An isoleucine just after a proline, near the start of a helix, is the landmark of this site on a response regulator from Chelativorans. The sequence shown may be only one domain of the protein.

Target: MNQVLVVADSPILRIVVARTLERIYLKPIPVRPDVAVTTLASRRPSTVIFDAATDDEFLDPLLAELSRLRRGSQEVLPRVLMIEEPDQEDLKPGFAGLVDARIAKPITPDTLQPVIERLIGR

Starting binder, an 81-residue minibinder: MYEEIRSLLNPDERKLFEELYNYAEWVLRVKGMRDVEATALKMALGWARSNAELAQEGKARRTAQKLYGKLYVFLKREIGL

Modelled complex:
């Protein structure tokens, strides 16, 4: 219930997100993209935060699995937060209905925390 | 200070350092700050410590630990942490 999968190739993004989650008593599971789907399946987190700059090779399977899981959920779980580049305007076609919240880089614990709290209903 | 500390790092430490410093600099510039070098170096120091604490691989942990140590000694000497 309180586990959050954090998918980013960048060490700094994994740090910033993990530290923010710890502030609000959530359990971060920071991973590199290549193990994201496996980790999603085994840990069954209620929330996923991912970096949109992740290579499509890893991002596409992740989004497909998230779509599958959310179709079977009355509460539409996992909740999905996308971290994006500052000038990203449009969601890619495959993201519609899948991404519940967005935040532009650069993120800090102070800018990220209210977005996460809103996402999870706090 | 950036180039001096950078010259003391091995390639793995330098790659991590550049990533941490550049992100810190970006955060500070978005806040509208100028003359950010010293502050960005201090932020990078803290993030190197965090990287070492969160690293899942021994090599990555060791790289972050060595970067933290070198950056700490440098900043203590240069600006008096």
């Amino acid at each position: 219930m309180n586990q959050v999968l954090v998918v980013a190739d960048s060490p700094i993004l994994r740090i910033v997100v993990a530290r923010t989650l710890e502030r609000i008593y959530l359990k971060p599971i920071p991973v590199r993209p290549d193990v994201a789907v496996t980790t999603l399946a085994s840990r069954r987190p209620s929330t996923v935060i991912f970096d949109a700059a992740t290579d499509d090779e890893f991002l596409d399977p992740l989004l497909a699995e998230l779509s599958r899981l959310r179709r079977g959920s009355q509460e539409v779980l996992p909740r999905v937060l996308m971290i994006e580049e500052p000038d990203q305007e449009d969601l890619k076609p495959g993201f519609a209905g899948l991404v519940d919240a967005r935040i532009a880089k650069p993120i800090t614990p102070d800018t990220l925390q209210p977005v996460i709290e809103r996402l999870i209903g706090r | 200070m950036y180039e001096e500390i950078r010259s003391l790092l091995n390639p793995d430490e330098r790659k991590l350092f550049e990533e941490l410093y550049n992100y810190a600099e970006w955060v500070l510039r978005v806040k509208g700050m100028r003359d950010v070098e010293a502050t960005a170096l201090k932020m990078a120091l803290g993030w190197a410590r965090s990287n070492a604490e969160l690293a899942q691989e021994g090599k990555a942990r060791r790289t972050a630990q060595k970067l933290y140590g070198k950056l700490y000694v440098f900043l203590k000497r240069e600006i008096g942490l």

That landmark, target Ile12, shared its helix with Ile15 and Arg19, and the site extended to a loop around Pro106. All structures and binding effects described here were computed, and none were measured. Each candidate mutated the binder and was compared with the current lead.

## Candidate 1: L20F

Leu20, in the binder's second helix, rested against target Ile12. L20F was predicted to be helpful and became the current lead. Phe20 reached target Pro11, Ile12 and Ile15, while binder Leu16 picked up Pro11 and binder Trp47 picked up Ile15. The broad ring probably covered this nonpolar patch more fully than leucine could.

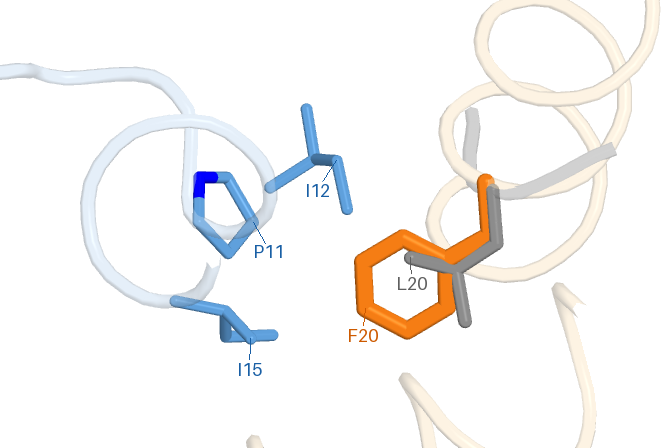
L20F beside target Pro11, Ile12 and Ile15, with the old side chain gray, the new one orange and target residues blue. Dashes in these pictures mark polar contacts in a single prediction; the text goes by what most predictions agree on, which may be fewer bonds.

## Candidate 2: V30T

Further along that helix, Val30 lay against target Pro106. V30T was predicted to be harmless but no improvement, so the lead stayed. Threonine only grazed the proline, suggesting that this contact mattered little as long as the side chain remained valine-sized.

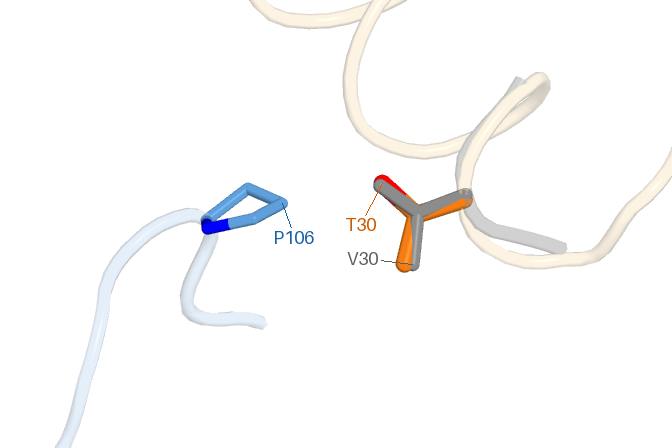
V30T beside target Pro106.

## Candidate 3: S50R

Ser50, in the binder's third helix, touched target Ile15 and hydrogen-bonded to target Arg19. The prediction for S50R was severely harmful. No reliable binding pose emerged, plausibly because a long, positive side chain crowded the interface and repelled Arg19.

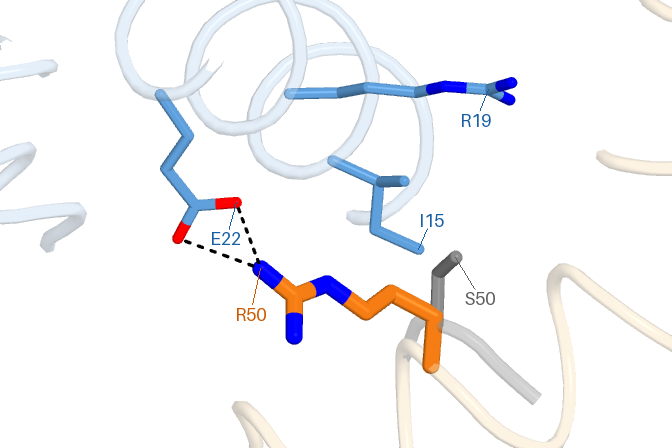
S50R with target Ile15, Arg19 and Glu22.

## Candidate 4: E19K, Y23D, E53Q

Binder Glu19 hydrogen-bonded to target Ser10 and touched Pro11. Binder Tyr23 contacted target Ile12, Leu13 and Pro106 and hydrogen-bonded to the Ile107 backbone, while binder Glu53 formed a salt bridge with target Arg19.

Together the mutations were predicted to be very harmful, and the complex could not be modelled with confidence. A charge reversal, a lost ring and a neutralized acid were all possible culprits.

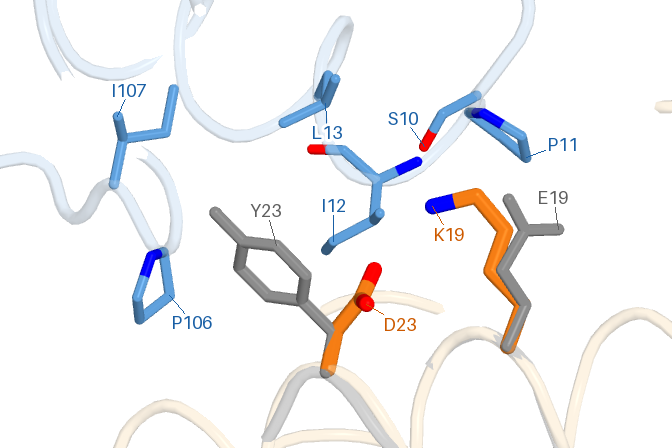
Y23D and E19K laid onto the earlier design's pose, near target Ser10, Pro11, Ile12, Leu13, Pro106 and Ile107.

## Candidate 5: W47N

Trp47, in the third helix, covered target Ile12, Ile15 and Val16. Replacing it with asparagine was predicted to be highly harmful. Asn47 retained only Ile12, probably being too small and polar to cover the patch.

Other contacts shifted too. Binder Glu19 gained packing and a backbone hydrogen bond at target Ile12, binder Tyr23 traded target Leu13 and Pro106 for Val16, and binder Trp26 lost target Pro86.

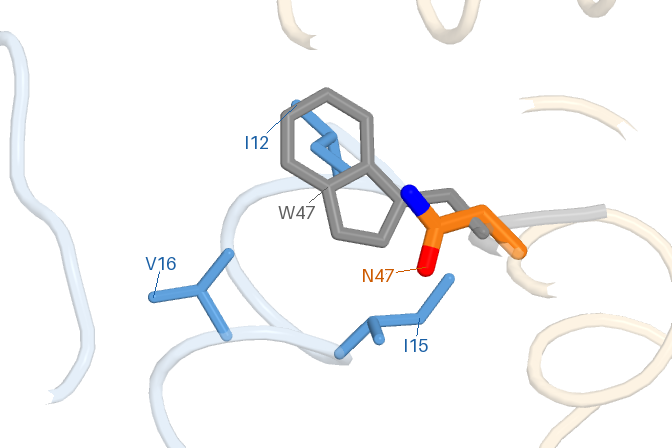
W47N with target Ile12, Ile15 and Val16.

## Candidate 6: V27A, V30A, E57D

Binder Val27 contacted target Pro106 and Thr108, binder Val30 met Pro106, and Glu57, in a binder loop, brushed target Arg32. Shortening all three was predicted to be strongly harmful. No dependable pose remained. Lost nonpolar bulk against the target loop was a reasonable suspect, though no mutation was isolated.

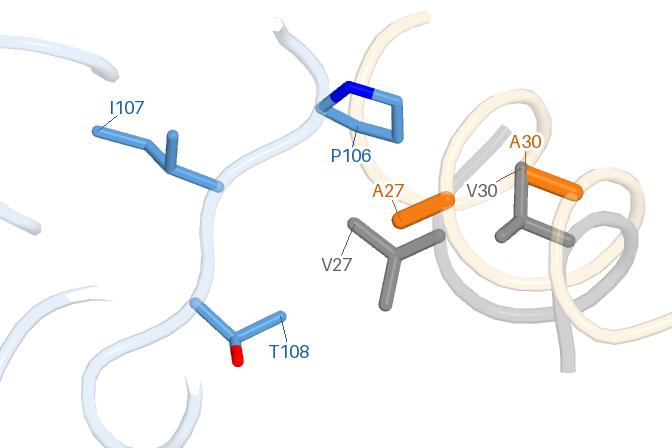
V27A and V30A near target Pro106, Ile107 and Thr108.

## Candidate 7: E19K, N51K, E53F

Binder Glu19 engaged target Ser10 and Pro11, binder Asn51 touched target Ile15, and binder Glu53 paired with target Arg19. This combination was predicted to be very harmful, leaving the binder's placement uncertain. Removing two acids and adding two lysines may have clashed with an arginine-bearing target helix, but the individual effects could not be separated.

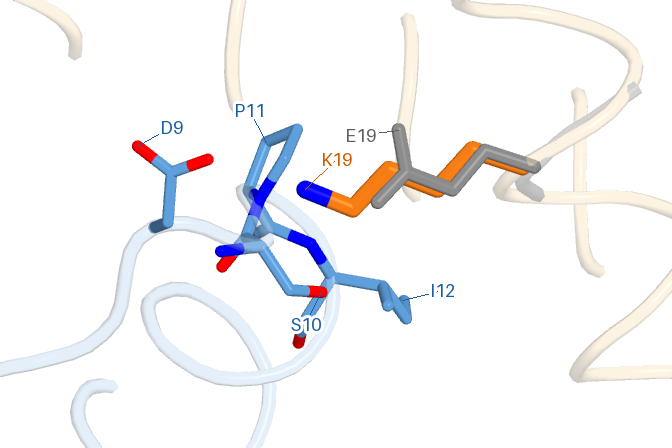
E19K laid onto the earlier design's pose, near target Asp9, Ser10, Pro11 and Ile12.

## Candidate 8: E53V

Here Glu53, the third-helix partner of target Arg19, changed alone. E53V was predicted to be harmful. Valine made no lasting target contact, and binder Trp47 lost target Ile15. The salt bridge had probably helped hold this helix against the target.

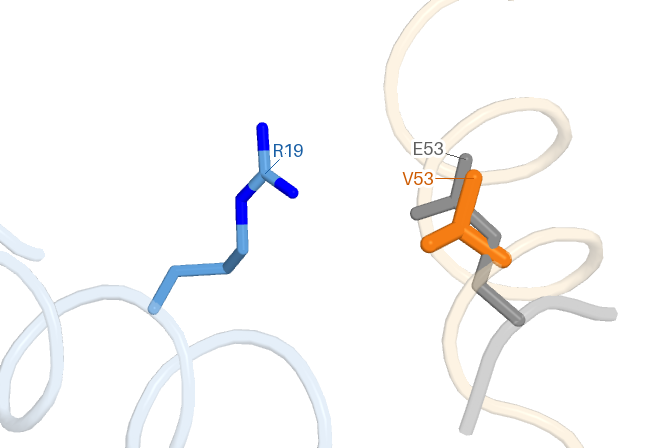
E53V opposite target Arg19.

## Candidate 9: W26R

Trp26, in the second helix, lay against target Pro86, Lys105 and Pro106. The models marked W26R as severely harmful. Arg26 kept Lys105 and Pro106 and formed a salt bridge with target Glu85, but lost Pro86. The new ion pair apparently could not replace a flat aromatic surface against prolines.

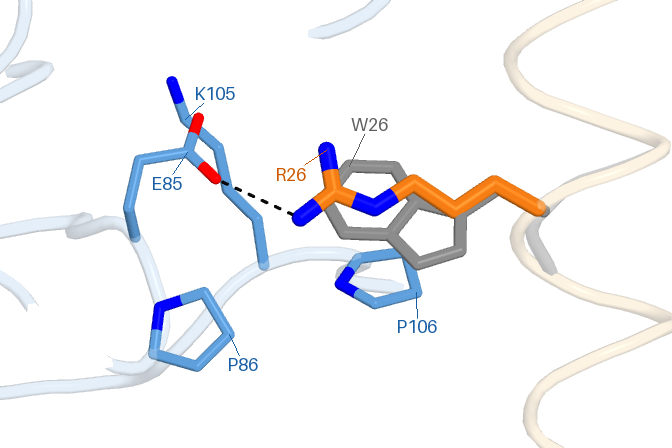
W26R among target Glu85, Pro86, Lys105 and Pro106.

## Candidate 10: N22D, N51E, R61K

Binder Asn51 touched target Ile15, whereas Asn22 and Arg61, in the binder's second and fourth helices, had no lasting target contacts. The trio was predicted to be helpful, and all three carried forward into the current lead.

Asp22 and Lys61 still made no steady contact, and Glu51 only skimmed target Pro11, Arg14 and Ile15. An acid near Arg14 may have been favorable, but these faint contacts could not assign the credit.

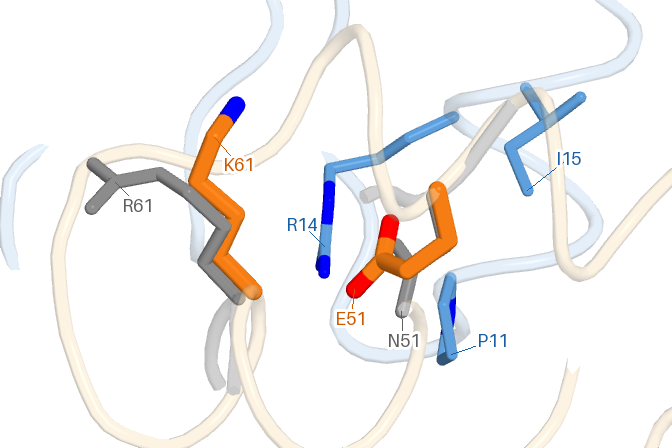
N51E and R61K, with target Pro11, Arg14 and Ile15.

## Candidate 11: V30H

Binder Val30, next to target Pro106, became histidine. Unlike the threonine swap, V30H was predicted to be very harmful. His30 still met Pro106, so the contacts did not explain the result. Its larger ring may simply have fitted poorly.

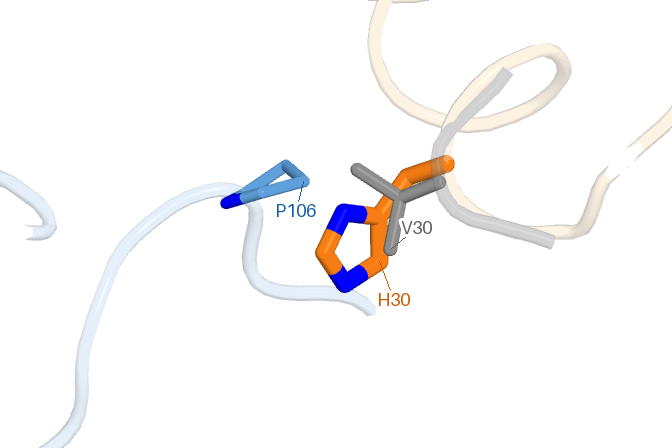
V30H beside target Pro106.

## Candidate 12: S50E

Binder Ser50 still touched target Ile15 and hydrogen-bonded to Arg19. Glutamate there was predicted to be harmful, though less drastically than arginine had been. Glu50 kept Ile15 and formed a salt bridge with Arg19, but binder Phe20 lost Ile15. With long side chains of both charges faring worse, this position likely needed a small one.

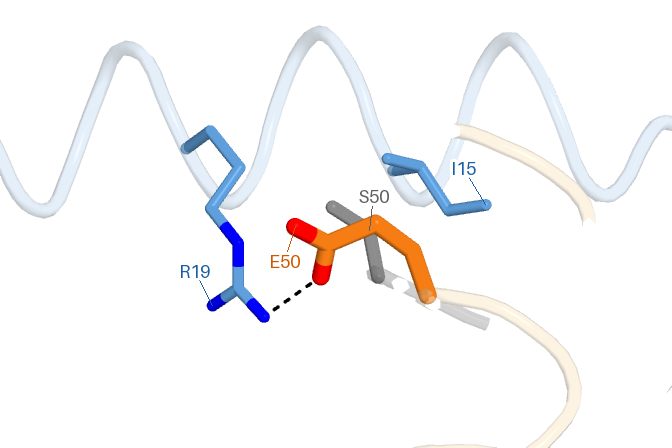
S50E with target Ile15 and Arg19.

## Candidate 13: L54Q

Leu54, late in the third helix, sat against target Ile15. L54Q was predicted to be strongly harmful. Glutamine merely brushed target Glu22, and binder Glu53 lost its salt bridge to target Arg19. Leucine's nonpolar contact had probably kept the neighboring acid in position.

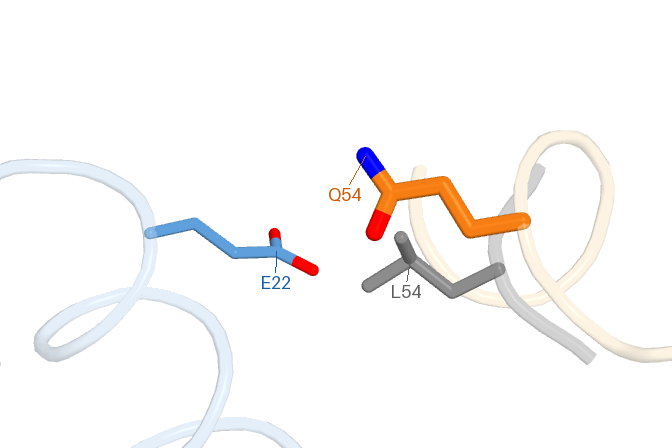
L54Q near target Glu22, with the old binder laid onto the new pose.

## Candidate 14: W47Y

In the current lead, binder Trp47 contacted target Ile12 and Ile15. Tyrosine in its place was predicted to be helpful, making this the new lead. Tyr47 held both isoleucines. Binder Glu19 gained packing and a backbone hydrogen bond at target Ile12, binder Tyr23 exchanged target Leu13 and Pro106 for Val16, and binder Trp26 lost target Pro86.

The same shifts had accompanied W47N, so they alone could not explain the gain. Tyrosine perhaps allowed that rearrangement while still covering Ile15.

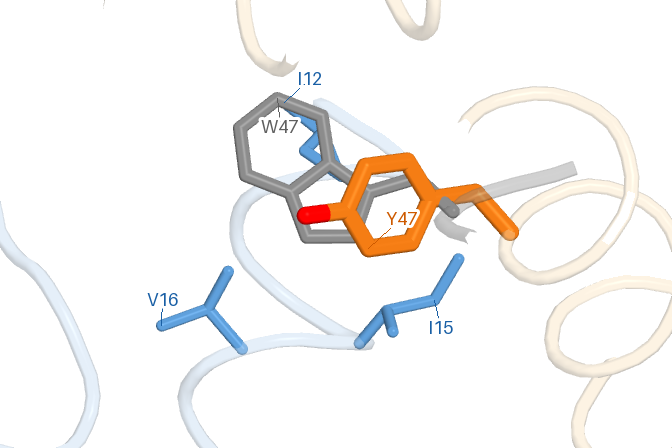
W47Y with target Ile12, Ile15 and Val16.

## Candidate 15: W26R

Binder Trp26 now rested on target Pro106 and Thr108. In this setting, W26R was again predicted to be very harmful. Arginine hardly reached Pro106, and binder Glu19 lost its hydrogen bond to the target Ile12 backbone. The tryptophan ring seemed to steady the second helix as a whole.

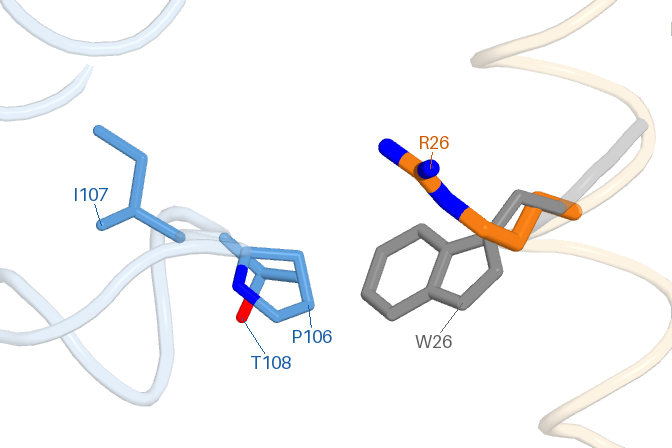
W26R near target Pro106, Ile107 and Thr108.

## Candidate 16: W26R, K42Q, L54M

Binder Trp26 contacted target Pro106 and Thr108, binder Lys42 had no lasting partner, and binder Leu54 touched target Ile15 and Pro30. The set was predicted to be highly harmful.

Arg26 kept only Pro106, Gln42 stayed unpaired, and binder Glu19 again lost its backbone hydrogen bond. Met54 retained both contacts and added target Ala18. W26R alone could account for the damage, leaving the other mutations unresolved.

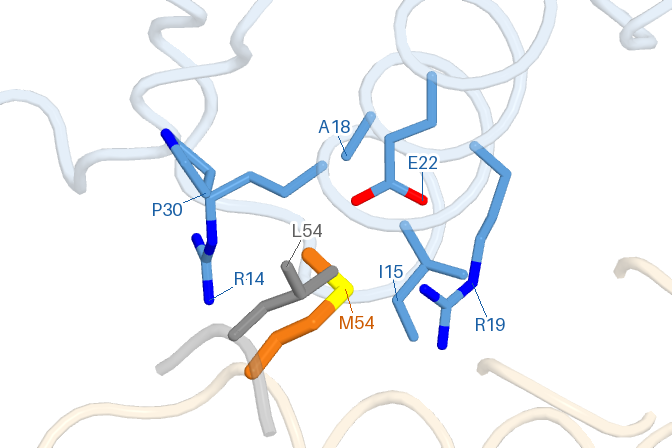
L54M among target Arg14, Ile15, Ala18, Arg19, Glu22 and Pro30.

## Candidate 17: Y47M

Binder Tyr47 spanned target Ile12 and Ile15. A harmful effect was predicted for Y47M. Methionine kept only Ile12, and binder Glu19 lost its hold on target Ser10 and Ile12. A flexible nonpolar chain apparently could not substitute for a ring.

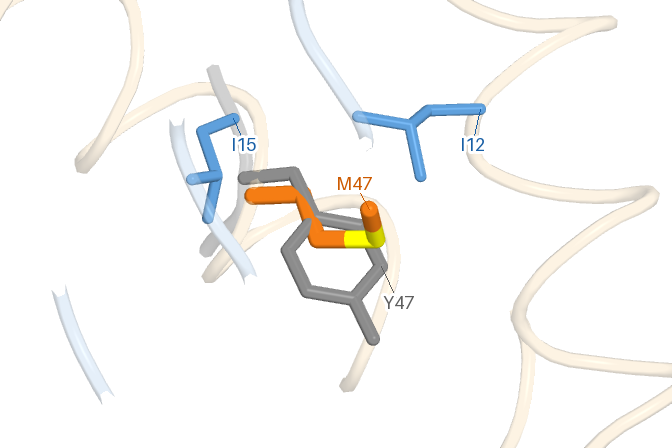
Y47M with target Ile12 and Ile15.

## What the predictions favor

Candidate 14 was the best overall, carrying L20F, N22D, W47Y, N51E and R61K. It was predicted to bind far better than the starting design, with a confidently modelled interface.

Final binder: MYEEIRSLLNPDERKLFEEFYDYAEWVLRVKGMRDVEATALKMALGYARSEAELAQEGKAKRTAQKLYGKLYVFLKREIGL

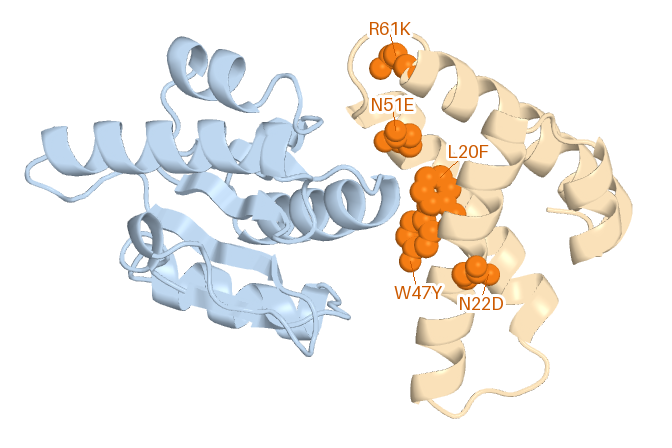
The final complex, with the target pale blue, the binder pale orange and side chains that differ from the start as orange spheres.

The predictions favored aromatic cover for target Ile12 and Ile15, supplied by binder Phe20 and Tyr47, with nonpolar Leu54 against Ile15 and target Pro30. Binder Trp26 provided a broad ring for target Pro106 and Thr108. Binder Tyr23, never changed alone, linked target Ile12 and Val16 to the Ile107 backbone.

Acids lined the edges. Binder Glu53 paired with target Arg19 and binder Glu51 with target Arg14, while binder Glu19 hydrogen-bonded to target Ser10 and the Ile12 backbone. Only Glu53's contribution was tested separately.

On the binder, the models favored keeping position 50 small and position 30 valine-sized. They argued against losing the ring at 26 or 47, making 54 polar, removing the acid at 53, or gaining a salt bridge at the expense of nonpolar packing.